Student: The surface this binder covers spans a pair of helices, a loop and a neighboring strand on acylphosphatase from Paracoccus.

The target sequence is: MTASANVAHERFFIQGRVDSDKFPPWIERHARKLGVACHIDRQDRATLEAVLTGPVELLDAMEMACLLGPFQVWVDQIERRPLNSLPEQ

The starting design, a 91-residue minibinder, is: SREIKNLLKKLWDAGFDAADGNAKATVYLPKILKGLYKAFKQSAKEGKSVDEMYKDIADALGVDFDKYKDDRELLEEQIIKRIAEIIKAAQ

Backbone model:
Amino acid sequence: MTASANVAHERFFIQGRVDSDKFPPWIERHARKLGVACHIDRQDRATLEAVLTGPVELLDAMEMACLLGPFQVWVDQIERRPLNSLPEQ
Amino acid sequence: SREIKNLLKKLWDAGFDAADGNAKATVYLPKILKGLYKAFKQSAKEGKSVDEMYKDIADALGVDFDKYKDDRELLEEQIIKRIAEIIKAAQ
């Protein structure tokens, strides 16, 4: 099964009360089930940053999953920034 | 409100499970939840009561609020059941 031609690479800046150790497994579980590549770069008291790769419509689903998050997390907002292209360009 | 956000988390969980990897359902669920989430943020800004927000969500998903309004747990069960039905039907 080939991937969609509309694959995107985006950085998510997830802001709020997001330093729970329950949040990375939540994100990774959803990404795995959706077939979205996910790498969490940092997590501190107020911010979690991750790079996500997959079809744009599935990144929309990932955004919704992150906005809600597990019980221990309260997300105020998410900023998404496209990375435009693969590093080899 | 925490109660409404917790309901939205439950709706997401139920809908995500119901979609079960189906391509149409997986794309449709976030559109529904985004609509509910935006309405929730606006209602909170306007100072709506928790009951009024539950009614708005029930109405949006086709659940008879008046039938269940005296039993919050049962009302939530119907709302959660309804989102799962909607997502299964989208497949």

Tutor: The binder meets that surface with its first and second helices. All the structures and outcomes we discuss are computed predictions, plausible but untested by experiment.

Student: The first trial makes Val27→Ala and Leu33→Ala in the binder's second helix, where valine touches target Glu57 and leucine touches target Met64. Is that harmful or helpful?

Tutor: Very harmful, the predictions suggest, so the starting design remains the current lead. Ala33 still reaches Met64, but Ala27 has no lasting contact. Smaller side chains probably fill the interface less well, though neither mutation can be singled out.

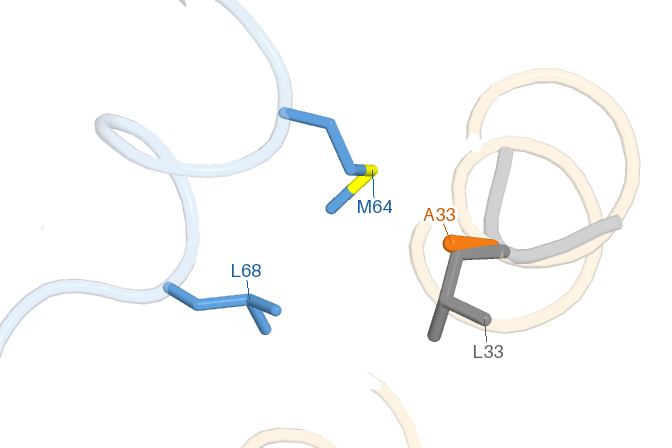
Binder Leu33→Ala beside target Met64 and Leu68, with the old side chain gray, the new one orange and target residues blue. Dashes in these pictures mark polar contacts in a single prediction; a bond that most other predictions lack is treated as absent in the text.

Student: In the binder's first helix, Lys9 lies against target Leu68, Gly69 and Pro70 and hydrogen-bonds to the backbone of Leu68, Pro70 and Val73. Does Lys9→Phe damage binding?

Tutor: It does; predicted binding suffers badly. Phe9 touches target Trp26 instead, and binder Lys5 loses its hydrogen bond to target Val75. A neutral ring probably cannot replace a positive group among backbone oxygens.

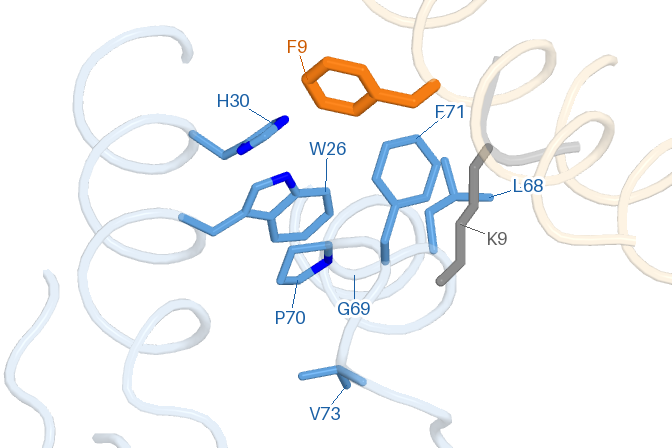
Binder Lys9→Phe with target Trp26, His30 and the stretch from Leu68 to Phe71.

Student: Binder Leu8, in the same helix, only grazes target Leu68. How does Leu8→Trp compare with the current lead?

Tutor: It probably underperforms by a wide margin. Trp8 rests on Leu68 and binder Arg2 reaches target Phe71, but binder Lys5 and Lys9 lose their bonds to Val75 and Leu68, respectively. The added bulk may unsettle the helix.

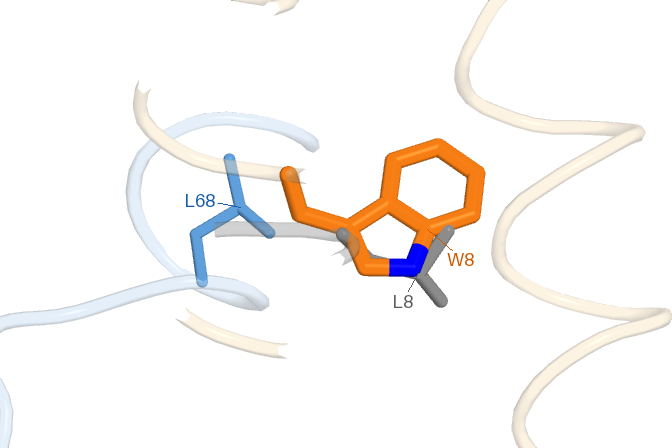
Binder Leu8→Trp beside target Leu68.

Student: Binder Asn22, in a loop, has no stable target contact, and Lys34, in the second helix, brushes target Met64. Is combining Asn22→Ser and Lys34→Ser harmful or helpful?

Tutor: Harmful, going by the prediction. Neither serine gains a contact, while binder Lys5 and Lys9 lose hydrogen bonds to the target backbone. The contacts at the mutated sites don't explain the decline.

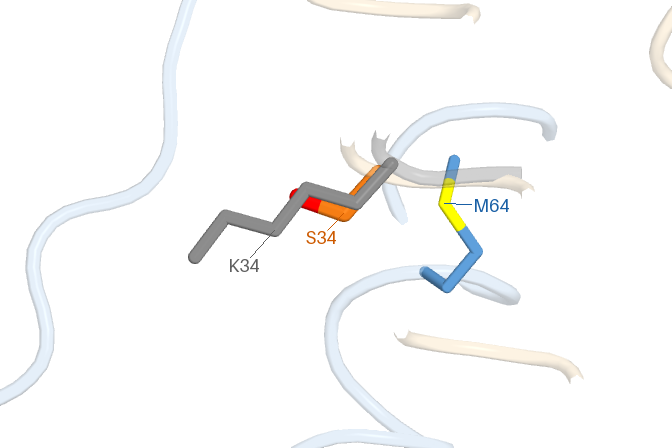
Binder Lys34→Ser beside target Met64.

Student: Phe16, in the binder's first helix, sits against target His30, Lys33 and Leu34. Does Phe16→Ile damage binding?

Tutor: Yes, modelled binding suffers greatly. Ile16 keeps only Lys33, and a new salt bridge from binder Asp17 to that lysine doesn't compensate. A shorter, branched side chain probably cannot cover the patch as the ring does.

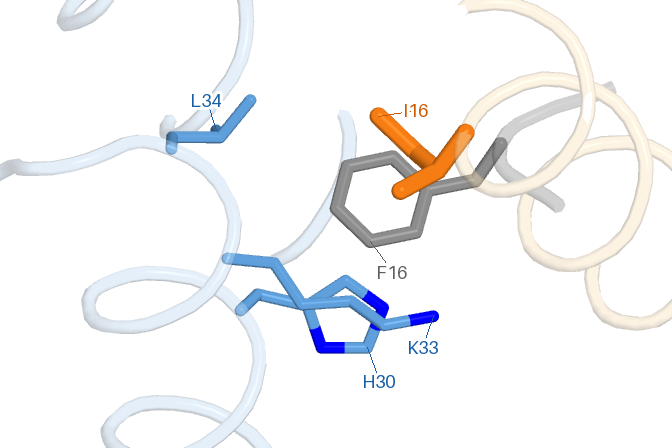
Binder Phe16→Ile with target His30, Lys33 and Leu34.

Student: How does Phe16→Asn, replacing that same ring, measure up to the current lead?

Tutor: It probably falls far short. Asn16 makes no sustained contact, and binder Lys9 loses some backbone bonds, although binder Lys34 gains a salt bridge to target Glu63. A small polar amide seems a poor substitute for a broad nonpolar face.

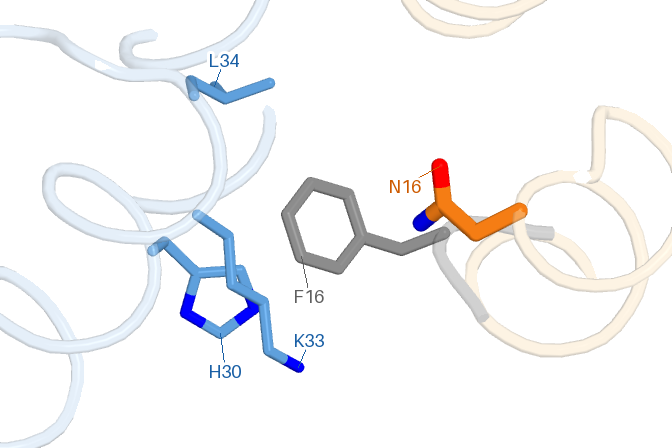
Binder Phe16→Asn with target His30, Lys33 and Leu34.

Student: In the first helix, binder Lys5 touches target Trp74 and bonds to the Val75 backbone, while Lys9 holds the target loop. Is Lys5→Arg with Lys9→Arg harmful or helpful?

Tutor: Neither, apparently, so the current lead stays. Arg5 keeps the old contacts and adds a bond to the backbone of target Leu67. Arg9 gives up the backbone bonds and lies against target Trp26, Pro70 and Phe71. A long, positive side chain may suffice there, or gains at position 5 may offset a loss.

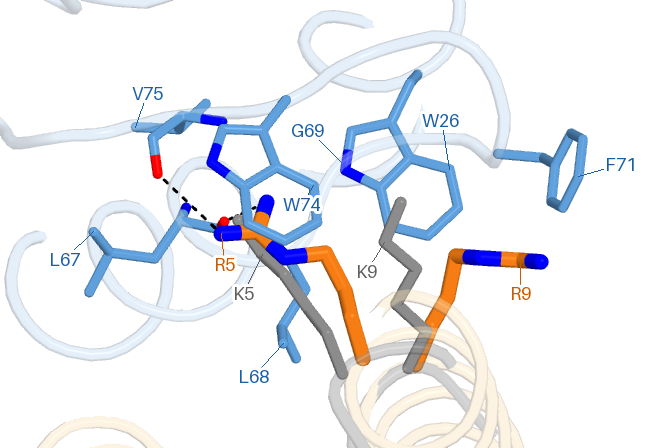
Binder Lys5→Arg and Lys9→Arg with target Trp26, Leu67, Phe71, Trp74 and Val75.

Student: Lys5→Ala and Phe16→Glu replace the binder's contacts with target Trp74 and Val75, and with His30, Lys33 and Leu34. Does the pair damage binding?

Tutor: It does; binding is expected to suffer severely. Ala5 loses touch with the target, Glu16 forms a salt bridge with target Lys33, and the binder shifts position. A charge pair probably cannot repay the lost packing, though each mutation's share is unclear.

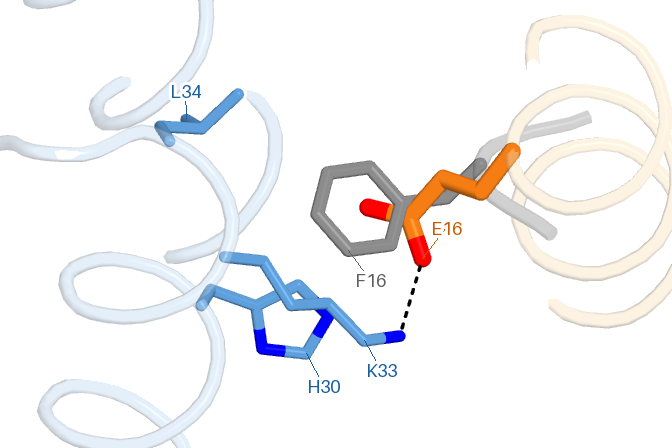
Binder Phe16→Glu with target His30, Lys33 and Leu34.

Student: Back at binder Leu8, which skims target Leu68, how does Leu8→Phe fare against the current lead?

Tutor: It probably does far worse. Phe8 contacts Leu68 more fully, while binder Lys34 pairs with target Glu63 but nears the positive Arg80. These contacts don't clearly explain the drop, but tryptophan's similar result suggests little room for a ring.

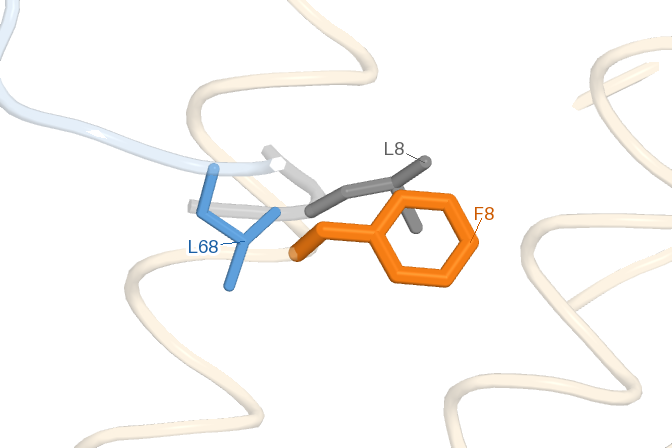
Binder Leu8→Phe beside target Leu68.

Student: Binder Lys5 meets target Trp74 and Val75, and Lys34 just reaches target Met64. Is Lys5→Ile with Lys34→Arg harmful or helpful?

Tutor: Helpful, by prediction, and both mutations enter the current lead. Ile5 stays against Trp74 without the Val75 bond, so that bond looks dispensable. Arg34 lies along Met64 and forms a salt bridge with target Glu63. Either nonpolar packing on the tryptophan or arginine's longer reach could account for the gain.

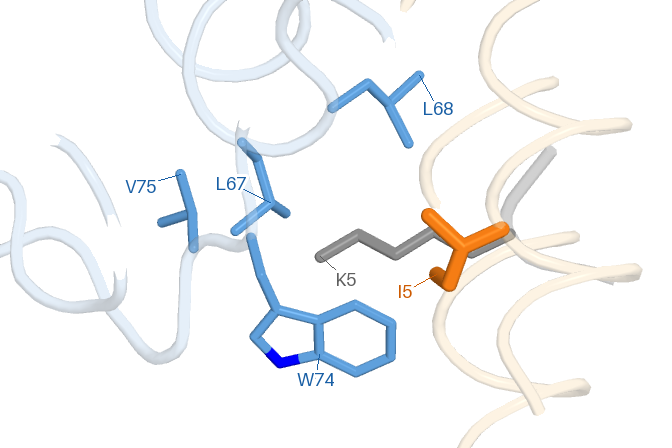
Binder Lys5→Ile with target Leu67, Leu68, Trp74 and Val75.

Student: Binder Lys9 now bonds to the backbone of target Leu68, Pro70, Phe71 and Val73. Does Lys9→His damage binding?

Tutor: Yes, predicted binding falls sharply. His9 touches target Trp26 and Leu68 and bonds to the Gly69 backbone instead. Being shorter and mostly uncharged, histidine probably suits the loop's oxygens less well.

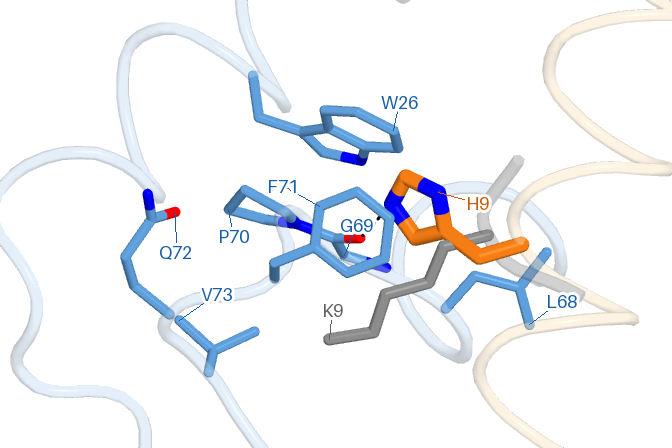
Binder Lys9→His with target Trp26 and the stretch from Leu68 to Val73.

Student: Pro30, in the binder's second helix, rests on target Ala61 and Met64. How does Pro30→Ala compare with the current lead?

Tutor: It probably outperforms it, and is carried forward. Ala30 keeps both contacts. Binder Ala23 now meets target Leu58 and Arg34 bonds to the backbone of target Asp60, though binder Trp12 loses target Met64 and Leu68. Alanine, unlike proline, can donate a helical backbone hydrogen bond, which may let the helix settle better.

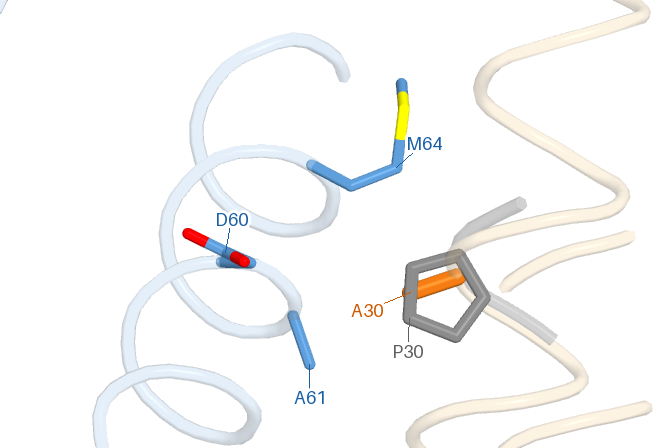
Binder Pro30→Ala with target Asp60, Ala61 and Met64.

Student: Binder Lys9 still grips the target loop, and Ala23, early in the second helix, touches Leu58. Is Lys9→Asn with Ala23→Leu harmful or helpful?

Tutor: Harmful, it appears. Leu23 adds contacts with target Met1 and Leu34, but Asn9 bonds only to the Gly69 backbone, and binder Asn6 and Lys10 part from target Phe71. Losing the long, positive side chain is a plausible cause, though this trial doesn't isolate it.

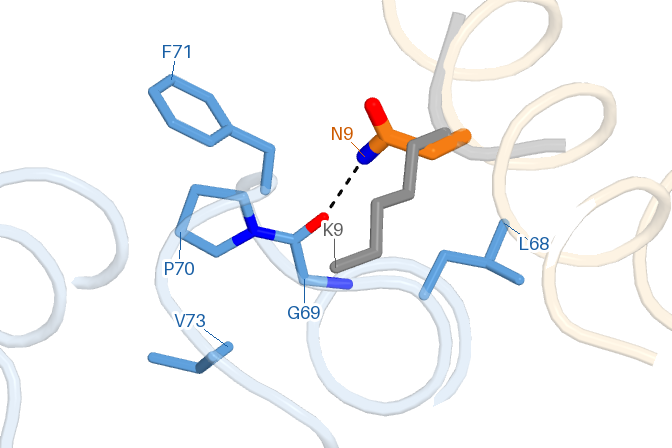
Binder Lys9→Asn with target Leu68, Gly69, Pro70, Phe71 and Val73.

Student: Take Ala23→Phe, at that Leu58 contact, with Arg34→Glu, where the binder's arginine engages target Asp60, Glu63 and Met64. Do they damage binding?

Tutor: They don't; computed binding is about stable, and the current lead is kept. Phe23 spreads over target Pro55, Glu57 and Leu58, while Glu34 merely brushes Met64. The new packing may balance the lost salt bridge, or neither may matter much.

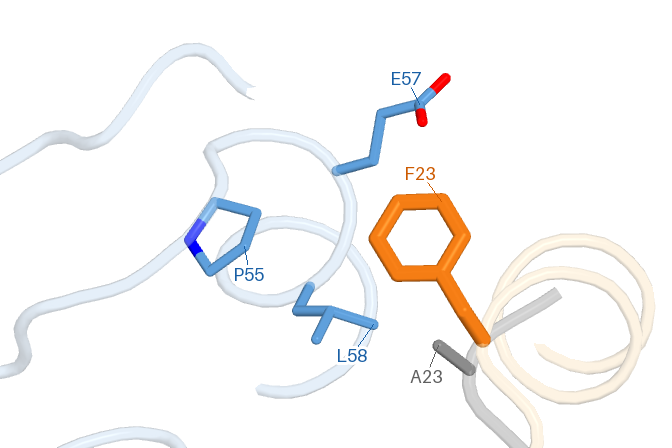
Binder Ala23→Phe with target Pro55, Glu57 and Leu58.

Student: Binder Arg2, in the first helix, touches target Trp74 near the similarly charged Arg17, and binder Val27 touches target Glu57. How do Arg2→Phe and Val27→Glu together compare with the current lead?

Tutor: They probably match it, and are not kept. Phe2 retains Trp74, and Glu27 stays against Glu57 despite their shared negative charge. One repulsion may simply replace another.

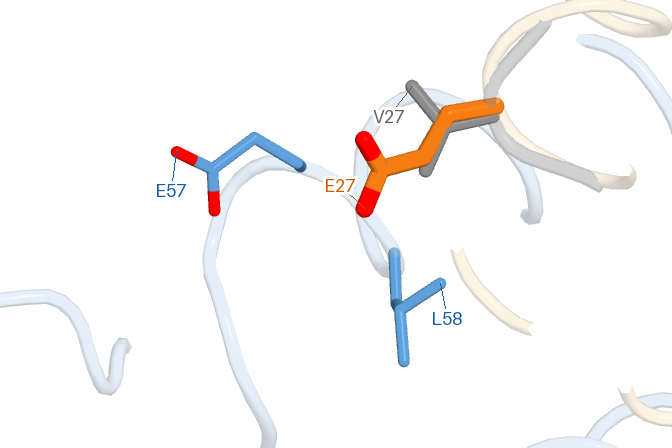
Binder Val27→Glu with target Glu57 and Leu58.

Student: Binder Asp13, in the first helix, grazes target Trp26 and Phe71, while Arg34 holds target Asp60, Glu63 and Met64. Is Asp13→Asn with Arg34→Gln harmful or helpful?

Tutor: Neither, as modelled, so the current lead stands. Asn13 remains peripheral, Gln34 keeps only a faint Met64 contact, and binder Trp12 regains target Met64 and Leu68. Again the salt bridge seems replaceable.

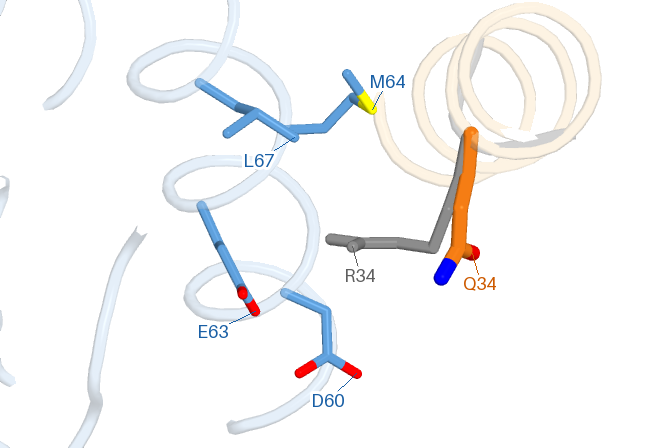
Binder Arg34→Gln with target Asp60, Glu63, Met64 and Leu67.

Student: Which design comes out best overall?

Tutor: The one carrying Lys5→Ile, Pro30→Ala and Lys34→Arg. It is predicted to be far better than the start, and its interface is modelled with confidence.

Its sequence is: SREIINLLKKLWDAGFDAADGNAKATVYLAKILRGLYKAFKQSAKEGKSVDEMYKDIADALGVDFDKYKDDRELLEEQIIKRIAEIIKAAQ

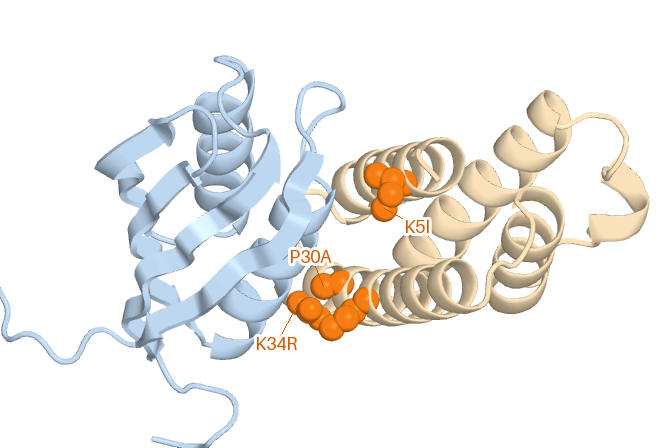
The whole final complex, with the target pale blue, the binder pale orange and the side chains that differ from the start as orange spheres.

Student: What does this target want from a binder?

Tutor: On the binder's first helix, the predictions favor a long, positive side chain at position 9, with lysine bonding to the target backbone around Pro70, and phenylalanine at 16 against target His30, Lys33 and Leu34. Between them, binder Trp12 meets target Trp26, His30 and Ala65, though no trial tests it. On the second helix, they favor alanine over proline at 30, facing target Ala61 and Met64.

Binder Ile5 on target Trp74 and Arg34 near target Glu63 are favored as a pair, although position 34 accepts glutamate or glutamine alongside other mutations. The predictions argue against aromatic rings at binder position 8, neutral replacements at 9, smaller or polar side chains at 16, and trimming 27 and 33 to alanine together.